# Minibinder design against cyanophycinase from the Microgenomates group

Target sequence: MNADIIIGESSGAMIVGEFRPTYQNNKTIVTKGLGILKDTIIEAHYTQRDNHQALRDEMKMSGVEYGIGIDNNTGIIIDTKTYPKKYDVVGSGLVELIKKS

Starting binder: QILIFKGNDNPDKKGDKEYELIVELPFASLDDAIEFFESRVKRLEKKKTKAAKKRVKFLKEILKRLKKPGVPVYFVFALSDEEEEEN

Predicted structure:
């Protein structure tokens, strides 16, 4: 993708990764995202919907190296050339970057 | 170029309307991203709800960060916000 600036909100944030979570038949599956952040899956509403285990499950299902959980009223600013070594966090909540164990 | 994707805040819904591309600007700059957020703040400041006030506070923190020196030219901005009352 040849965009200079990409802004994603909620589900629009989750599509920025290589894979994204979605729900079919009352269960979580992972499908392809836009692939802007390689080896990454992103979960929104991280604390507010208690998505901590869900993010870990999604990472296992997709095989990505990194998971990003983003709380409500919170954002992450990423330069794709330095990610995951550098990033900024804005807002009142938590951003948790998890590396596959 | 600027692409802005806004999502459905309920991940349990069917994926055919989970997110939309809502802004596409062929000439992208940091000033364009700032203008996007400033316009959104102006619109929300006219509303007096608790949800709008919280979102304005969050958007102003975003604007403060974007206006500091050293913001990368090519970046991805991923947000998780509260559900929009106006949608």
């Amino acid at each position: 993708m040849n965009a200079d600036i990409i802004i994603g909100e909620s589900s629009g944030a989750m599509i920025v990764g290589e894979f994204r979570p979605t729900y079919q038949n009352n269960k979580t599956i992972v499908t392809k995202g836009l692939g802007i952040l390689k080896d990454t899956i992103i979960e929104a509403h991280y604390t507010q919907r208690d998505n901590h285990q869900a993010l870990r499950d999604e990472m296992k299902m997709s095989g990505v190296e990194y998971g990003i959980g983003i709380d409500n009223n919170t954002g992450i600013i990423i330069d794709t050339k330095t990610y995951p070594k550098k990033y900024d966090v804005v807002g009142s909540g938590l951003v948790e970057l998890i590396k596959k164990s | 170029q600027i692409l802005i994707f806004k999502g459905n805040d309920n991940p349990d819904k069917k994926g055919d309307k989970e997110y939309e591309l809502i802004v596409e600007l062929p000439f992208a700059s940091l000033d364009d991203a700032i203008e996007f957020f400033e316009s959104r703040v102006k619109r929300l400041e006219k509303k007096k709800t608790k949800a709008a006030k919280k979102r304005v506070k969050f958007l102003k923190e975003i604007l403060k960060r974007l206006k500091k020196p050293g913001v990368p030219v090519y970046f991805v901005f991923a947000l998780s916000d509260e559900e929009e009352e106006e949608n």

All structures and binding effects described here were computed, and none was measured.

## 1. K13R+L66A+A78G

Binder K13 and L66 had no stable contact with the target, while A78, in strand 3, grazed target G8, A13, I70 and T74. Together, the edits were expected to lower affinity sharply, and the starting design remained the baseline.

The candidate could not be placed reliably on the target. Glycine may have loosened the strand, or alanine weakened the binder's core, but no edit was tested alone.

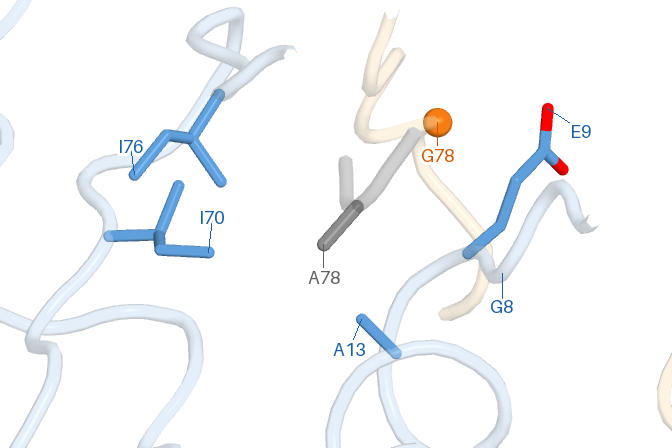
A78G laid onto the earlier pose near target G8, A13 and I70, with the old side chain gray, the new one orange and target residues blue. Throughout, dashed lines are the polar contacts of just the one model drawn; the text counts only contacts that most of the models share.

## 2. A28F+F58L

Binder A28 lay in a loop off the interface, and F58, in helix 2, rested against target N73, T74, V90 and G91. Predicted affinity was similar to that of the baseline, which was kept.

F28 stayed clear of the target, and L58 reached the same four residues. A smaller hydrophobic side chain apparently covered this patch adequately.

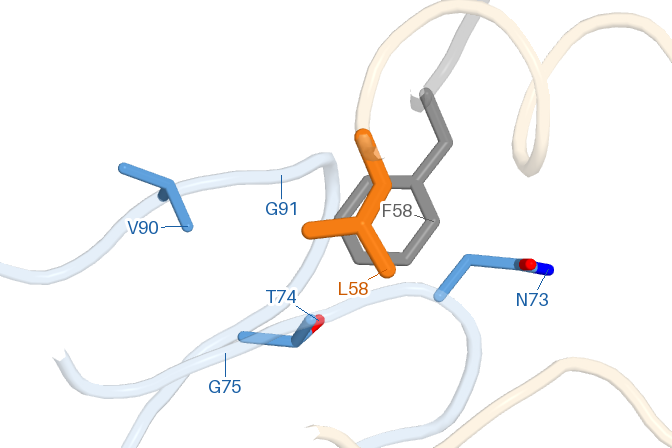
F58L beside target N73, T74, V90 and G91.

## 3. D12Y

Binder D12 was a loop residue with no persistent target partner. Next to the baseline, the D12Y candidate was predicted to bind worse, and it was dropped.

Its placement was uncertain, so contacts offered no explanation. Aspartate often stabilizes turns, a role tyrosine may have filled poorly.

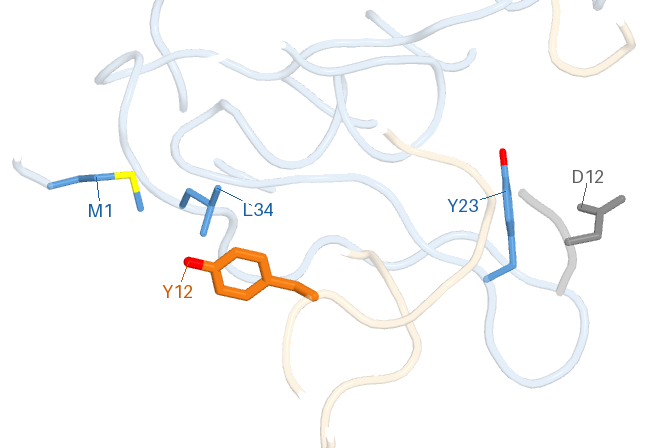
D12Y laid onto the earlier pose, with target M1, Y23 and L34.

## 4. E61D+F77R+L79I

Binder E61 hydrogen-bonded to the backbone of target G91, and L79 touched target E9. Binder F77 lay against target I7, I76, I77 and V90 and made a backbone hydrogen bond with G8. This set fell far short of the baseline in predicted binding and was discarded.

No dependable complex emerged. Putting a charged arginine among hydrophobic side chains was a plausible cause, though the other edits may have contributed.

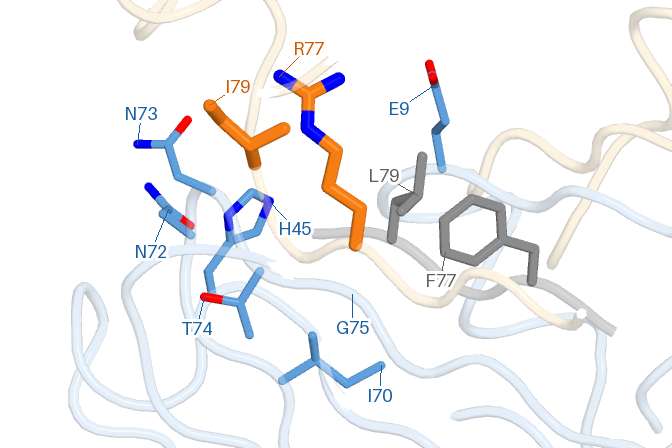
F77R+L79I laid onto the earlier pose, near target E9, H45, I70 and T74.

## 5. V76L

Binder V76, in strand 3, touched only target V16. With leucine there, the binder was predicted to outperform the baseline, and this candidate became the new baseline.

L76 kept V16, reached target A13 and I76, and formed a backbone hydrogen bond with I76. Binder F5 also gained target I36. The longer side chain probably filled a hydrophobic recess that valine had left partly empty, seating the strand more closely.

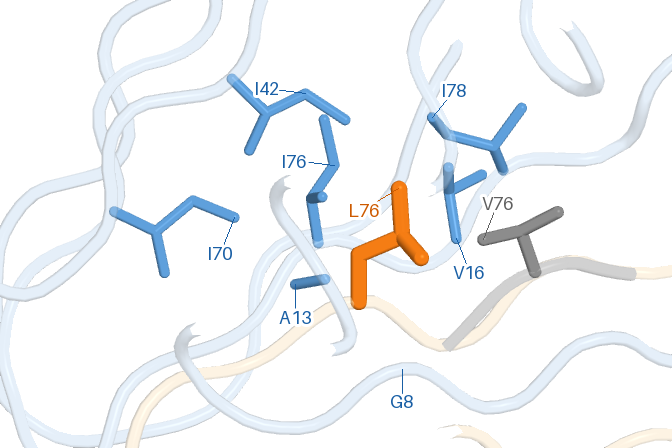
V76L near target A13, V16 and I76, with the old binder laid onto the new pose.

## 6. R65Q

Binder R65, in helix 2, leaned on target I77 and formed a salt bridge with target D88. R65Q was expected to leave affinity essentially intact and was not carried forward.

Q65 kept I77 and added target V90, while binder D9 gained hydrogen bonds to target S11 and H45. The salt bridge was either worth little or offset by these gains.

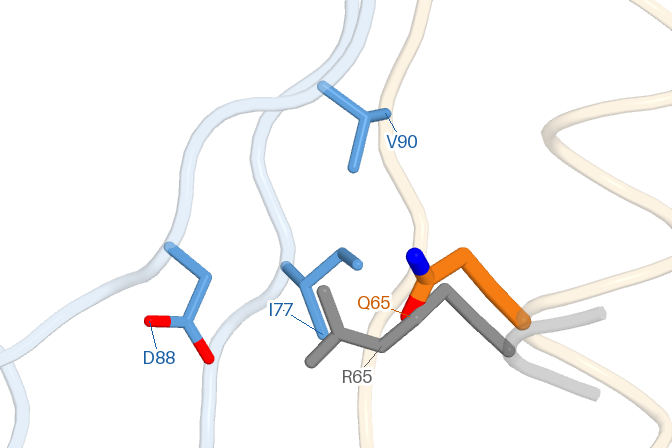
R65Q with target I77, D88 and V90.

## 7. A33W

Binder A33, in helix 1, only brushed target I7. The A33W candidate had lower predicted affinity than the baseline and was set aside.

W33 found no lasting target contact. In the same helix, F37 lost target I7 and R40 lost its salt bridge with target E9. The bulky ring likely displaced the helix from its position against the target.

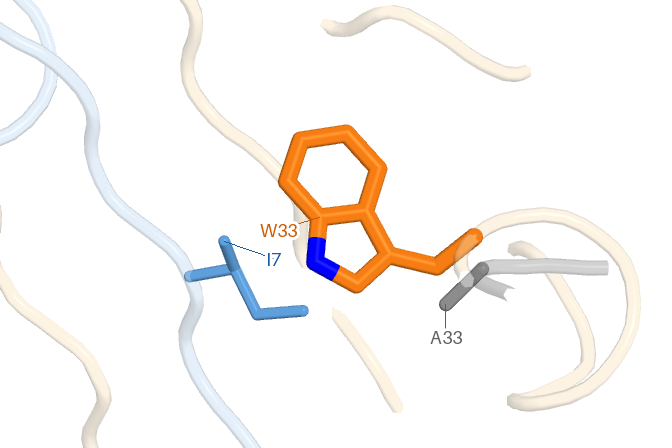
A33W next to target I7.

## 8. Q1R+L25M+L79F

Binder Q1 hydrogen-bonded through its backbone to target D4 and I5, and L25 lay off the interface. Binder L79 touched target E9 and made a backbone hydrogen bond to S10. The candidate was modelled as binding worse than the baseline, which stayed.

R1 and F79 preserved those interactions, R1 added target A3, and M25 made no contact. Elsewhere, binder L66 lost target I7. These small changes did not clearly explain the decline.

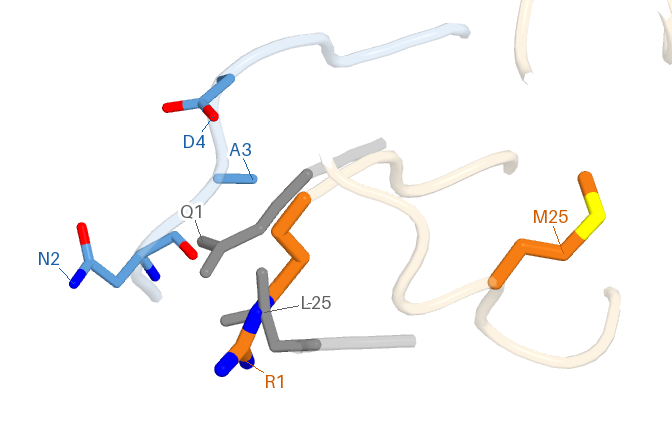
Q1R+L25M, with target N2, A3 and D4.

## 9. E61L+V71P+F75L

Binder E61 hydrogen-bonded to target G91, and V71 had no regular partner. Binder F75 lay against target I5, I7 and I77, with backbone hydrogen bonds to I6 and G8. The set surpassed the baseline in predicted binding and replaced it.

L61 traded the hydrogen bond for hydrophobic contact with target V90, and P71 grazed target D79. L75 kept only the backbone bonds, and binder R65 lost its salt bridge. Leucine may have suited V90 better than a charged glutamate, and proline may have stiffened the loop, but their contributions could not be separated.

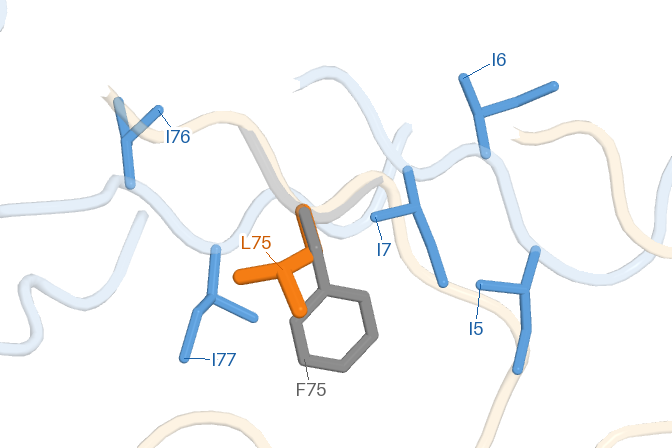
F75L among target I5, I6, I7 and I77.

## 10. L3E+L79Y

Binder L3, in strand 1, touched target M1, A3 and I6 and paired with the backbone of I5 and I7. Binder L79 touched target E9, with backbone hydrogen bonds to S10 and H45. The candidate was predicted to perform far below the baseline and was rejected.

E3 kept its backbone pairing but lost all its side-chain packing. Y79 gained a hydrogen bond to E9 and lost the one to H45, and binder L61 came off target V90. A charge in place of leucine 3 was probably costly, although tyrosine may have shared responsibility.

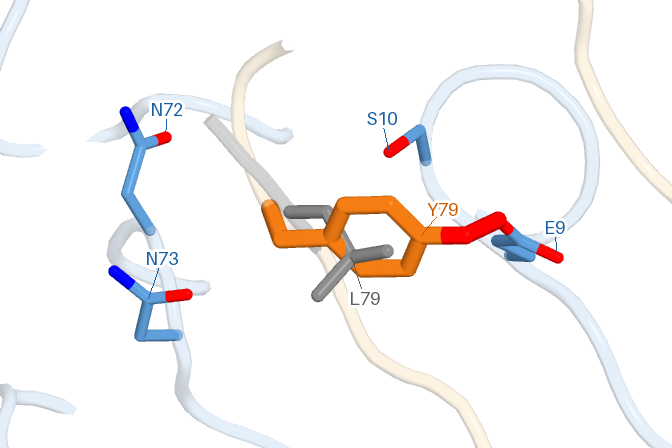
L79Y with target E9, S10, N72 and N73.

## 11. P26Y+S80N

Binder P26, in strand 2, did not engage the target, and S80 touched target N72. The pair was expected to raise affinity and was adopted as the baseline.

Y26 remained off the interface, while N80 kept N72 and added packing and hydrogen bonds with target N73. Binder E20 gained a salt bridge with target R20, and binder I22 met target S11 and G12. The longer amide plausibly suited this polar loop, and removing proline may have let strand 2 settle, but neither edit was isolated.

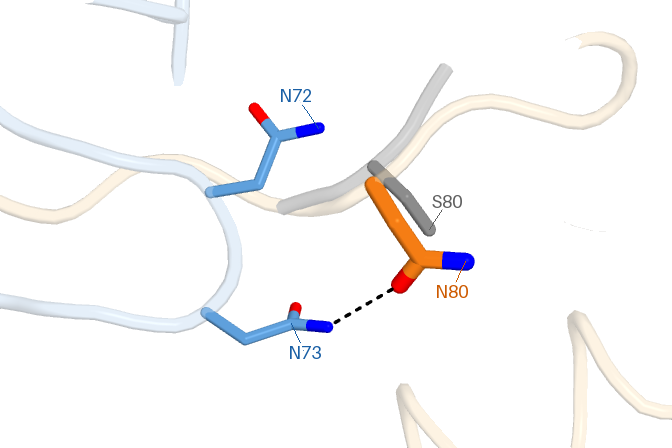
S80N beside target N72 and N73.

## 12. V23G

Binder V23, in strand 2, had no sustained target contact. Computed affinity for V23G was lower than for the baseline, so valine stayed.

G23 made no contact either, but the neighboring interactions of binder E20 with target R20, and of binder I22 with target S11 and G12, disappeared. Valine favors strands and glycine is flexible, so the edit probably weakened their support.

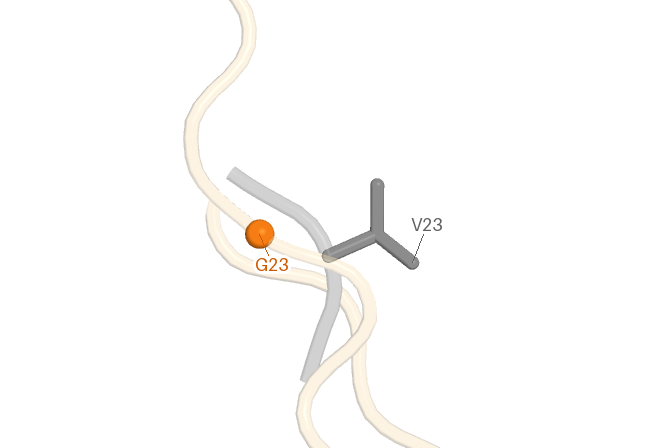
V23G, with no target residue close enough to be drawn.

## 13. L25R+E85D

Binder L25, in strand 2, and E85, in helix 3, both lay off the interface. The candidate was predicted to bind less well than the baseline and was not retained.

Neither new residue engaged the target. Binder G7 nevertheless lost its backbone bond with target E9, binder E20 lost target R20, and binder I22 lost target S11. The effect appeared to pass through the binder's fold.

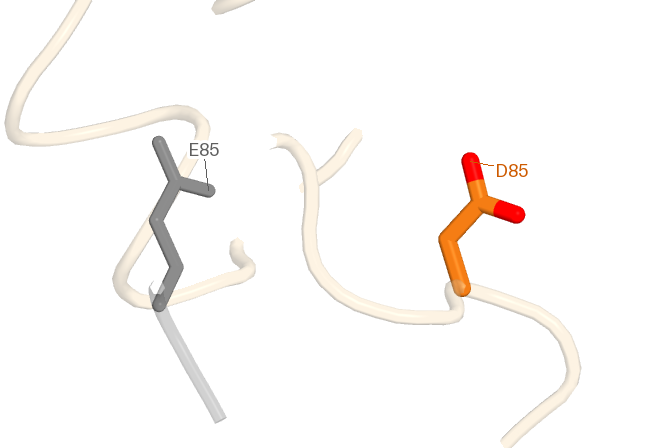
E85D with the old binder laid onto the new pose and no target residue close enough to be drawn.

## 14. L25R

This candidate changed only binder L25, which had no direct partner on the target. It underperformed the baseline in predicted binding and was discarded.

R25 stayed off the target, yet binder G7 again lost its bond with target E9, gaining one to S11, and binder I22 lost target G12. L25R was therefore enough to produce a decline without E85D. Leucine likely supplied internal packing that a charged side chain could not.

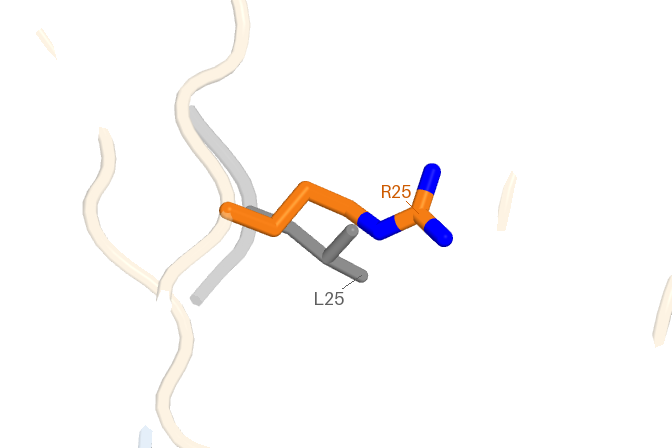
L25R, with no target residue near enough to be drawn.

## 15. K13D+F77W+N80F

Binder K13 was off the interface. Binder F77 touched target I7 and E9 and paired with the backbone of G8 and S10, while N80 touched target N72 and hydrogen-bonded to N73. The binder was predicted to perform far worse than the baseline, which was kept.

The pose shifted, and D13 made no contact. W77 and F80 only skimmed the target, without the earlier hydrogen bonds, and binder R40 lost its salt bridge with target E9. Tryptophan may have been too large for the site, and phenylalanine could not replace the amide's bonding, but either could have driven the loss.

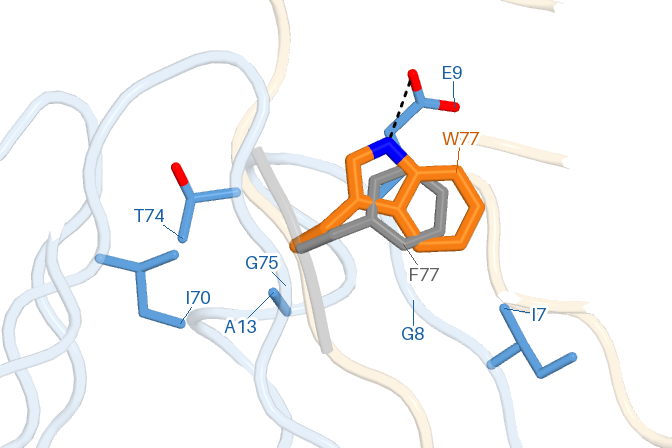
F77W near target I7, G8, E9 and T74.

## 16. V73I

Binder V73, in strand 3, paired with the backbone of target I6 and touched target I77 and I78. V73I was expected to leave affinity about the same and was not adopted.

I73 kept these contacts, reached target I5 and added a backbone bond with D4. Both branched hydrophobic residues seemed to fit, and the added contacts brought no clear predicted benefit.

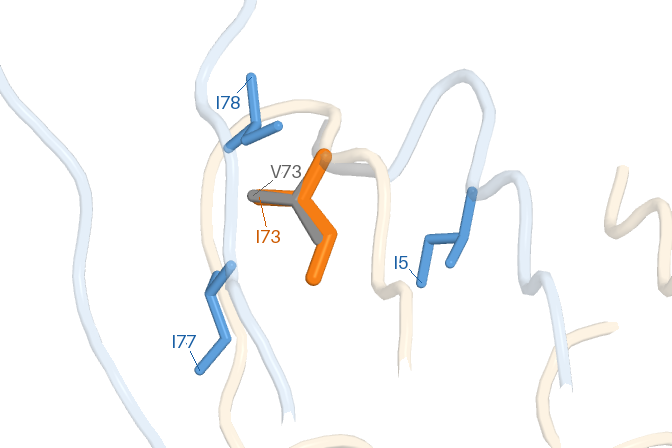
V73I among target I5, I77 and I78.

## 17. I62V

Binder I62, in helix 2, lightly touched target V90. Predicted affinity for I62V was similar to that of the baseline, which was left unchanged.

V62 lost that marginal contact, which apparently had contributed little.

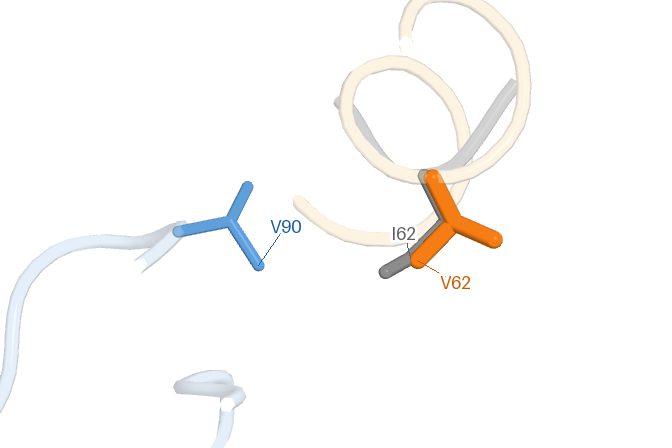
I62V near target V90.

## The final design and what the target favors

The best design was candidate 11, carrying P26Y+E61L+V71P+F75L+V76L+S80N. It was predicted to bind far better than the starting design, with a confidently modelled interface.

Final binder: QILIFKGNDNPDKKGDKEYELIVELYFASLDDAIEFFESRVKRLEKKKTKAAKKRVKFLKLILKRLKKPGPPVYLLFALNDEEEEEN

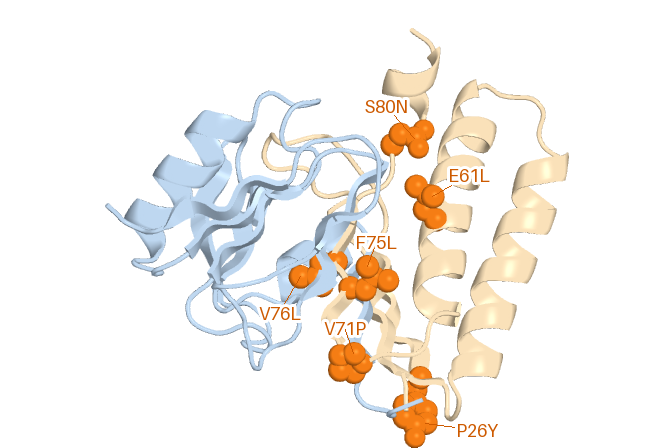
The final complex, with the target pale blue, the binder pale orange and side chains that differ from the start as orange spheres.

The predictions favored an interface built on backbone pairing. Binder residues 1–7 ran along target D4–E9, while binder residues 73–78 bonded to target I6, G8 and S10 and to the N73–I78 stretch.

Hydrophobic side chains filled in around these strands. Leucine at binder position 76, facing target A13, V16 and I76, was the only gain traced to a single edit. Binder F5 covered target I6, G12, L34 and I36, while binder I4, F37, L66 and F77 surrounded target I7. Leucine at 61, against target V90, belonged to a favored set. Position 58 accepted phenylalanine or leucine, positions 62 and 73 valine or isoleucine, and position 65 arginine or glutamine.

Polar target residues had polar partners: binder N80 with target N73, binder R40 with target E9, binder E20 with target R20, binder D9 with target H45, and binder D81 with target R49.

The predictions argued against tryptophan at binder position 33, tyrosine at 12, glycine at 23 and arginine at 25, although none of the original residues there made much target contact. They also disfavored every set that replaced binder L3, F77 or L79, so those residues appeared safest left alone, though none was changed in isolation.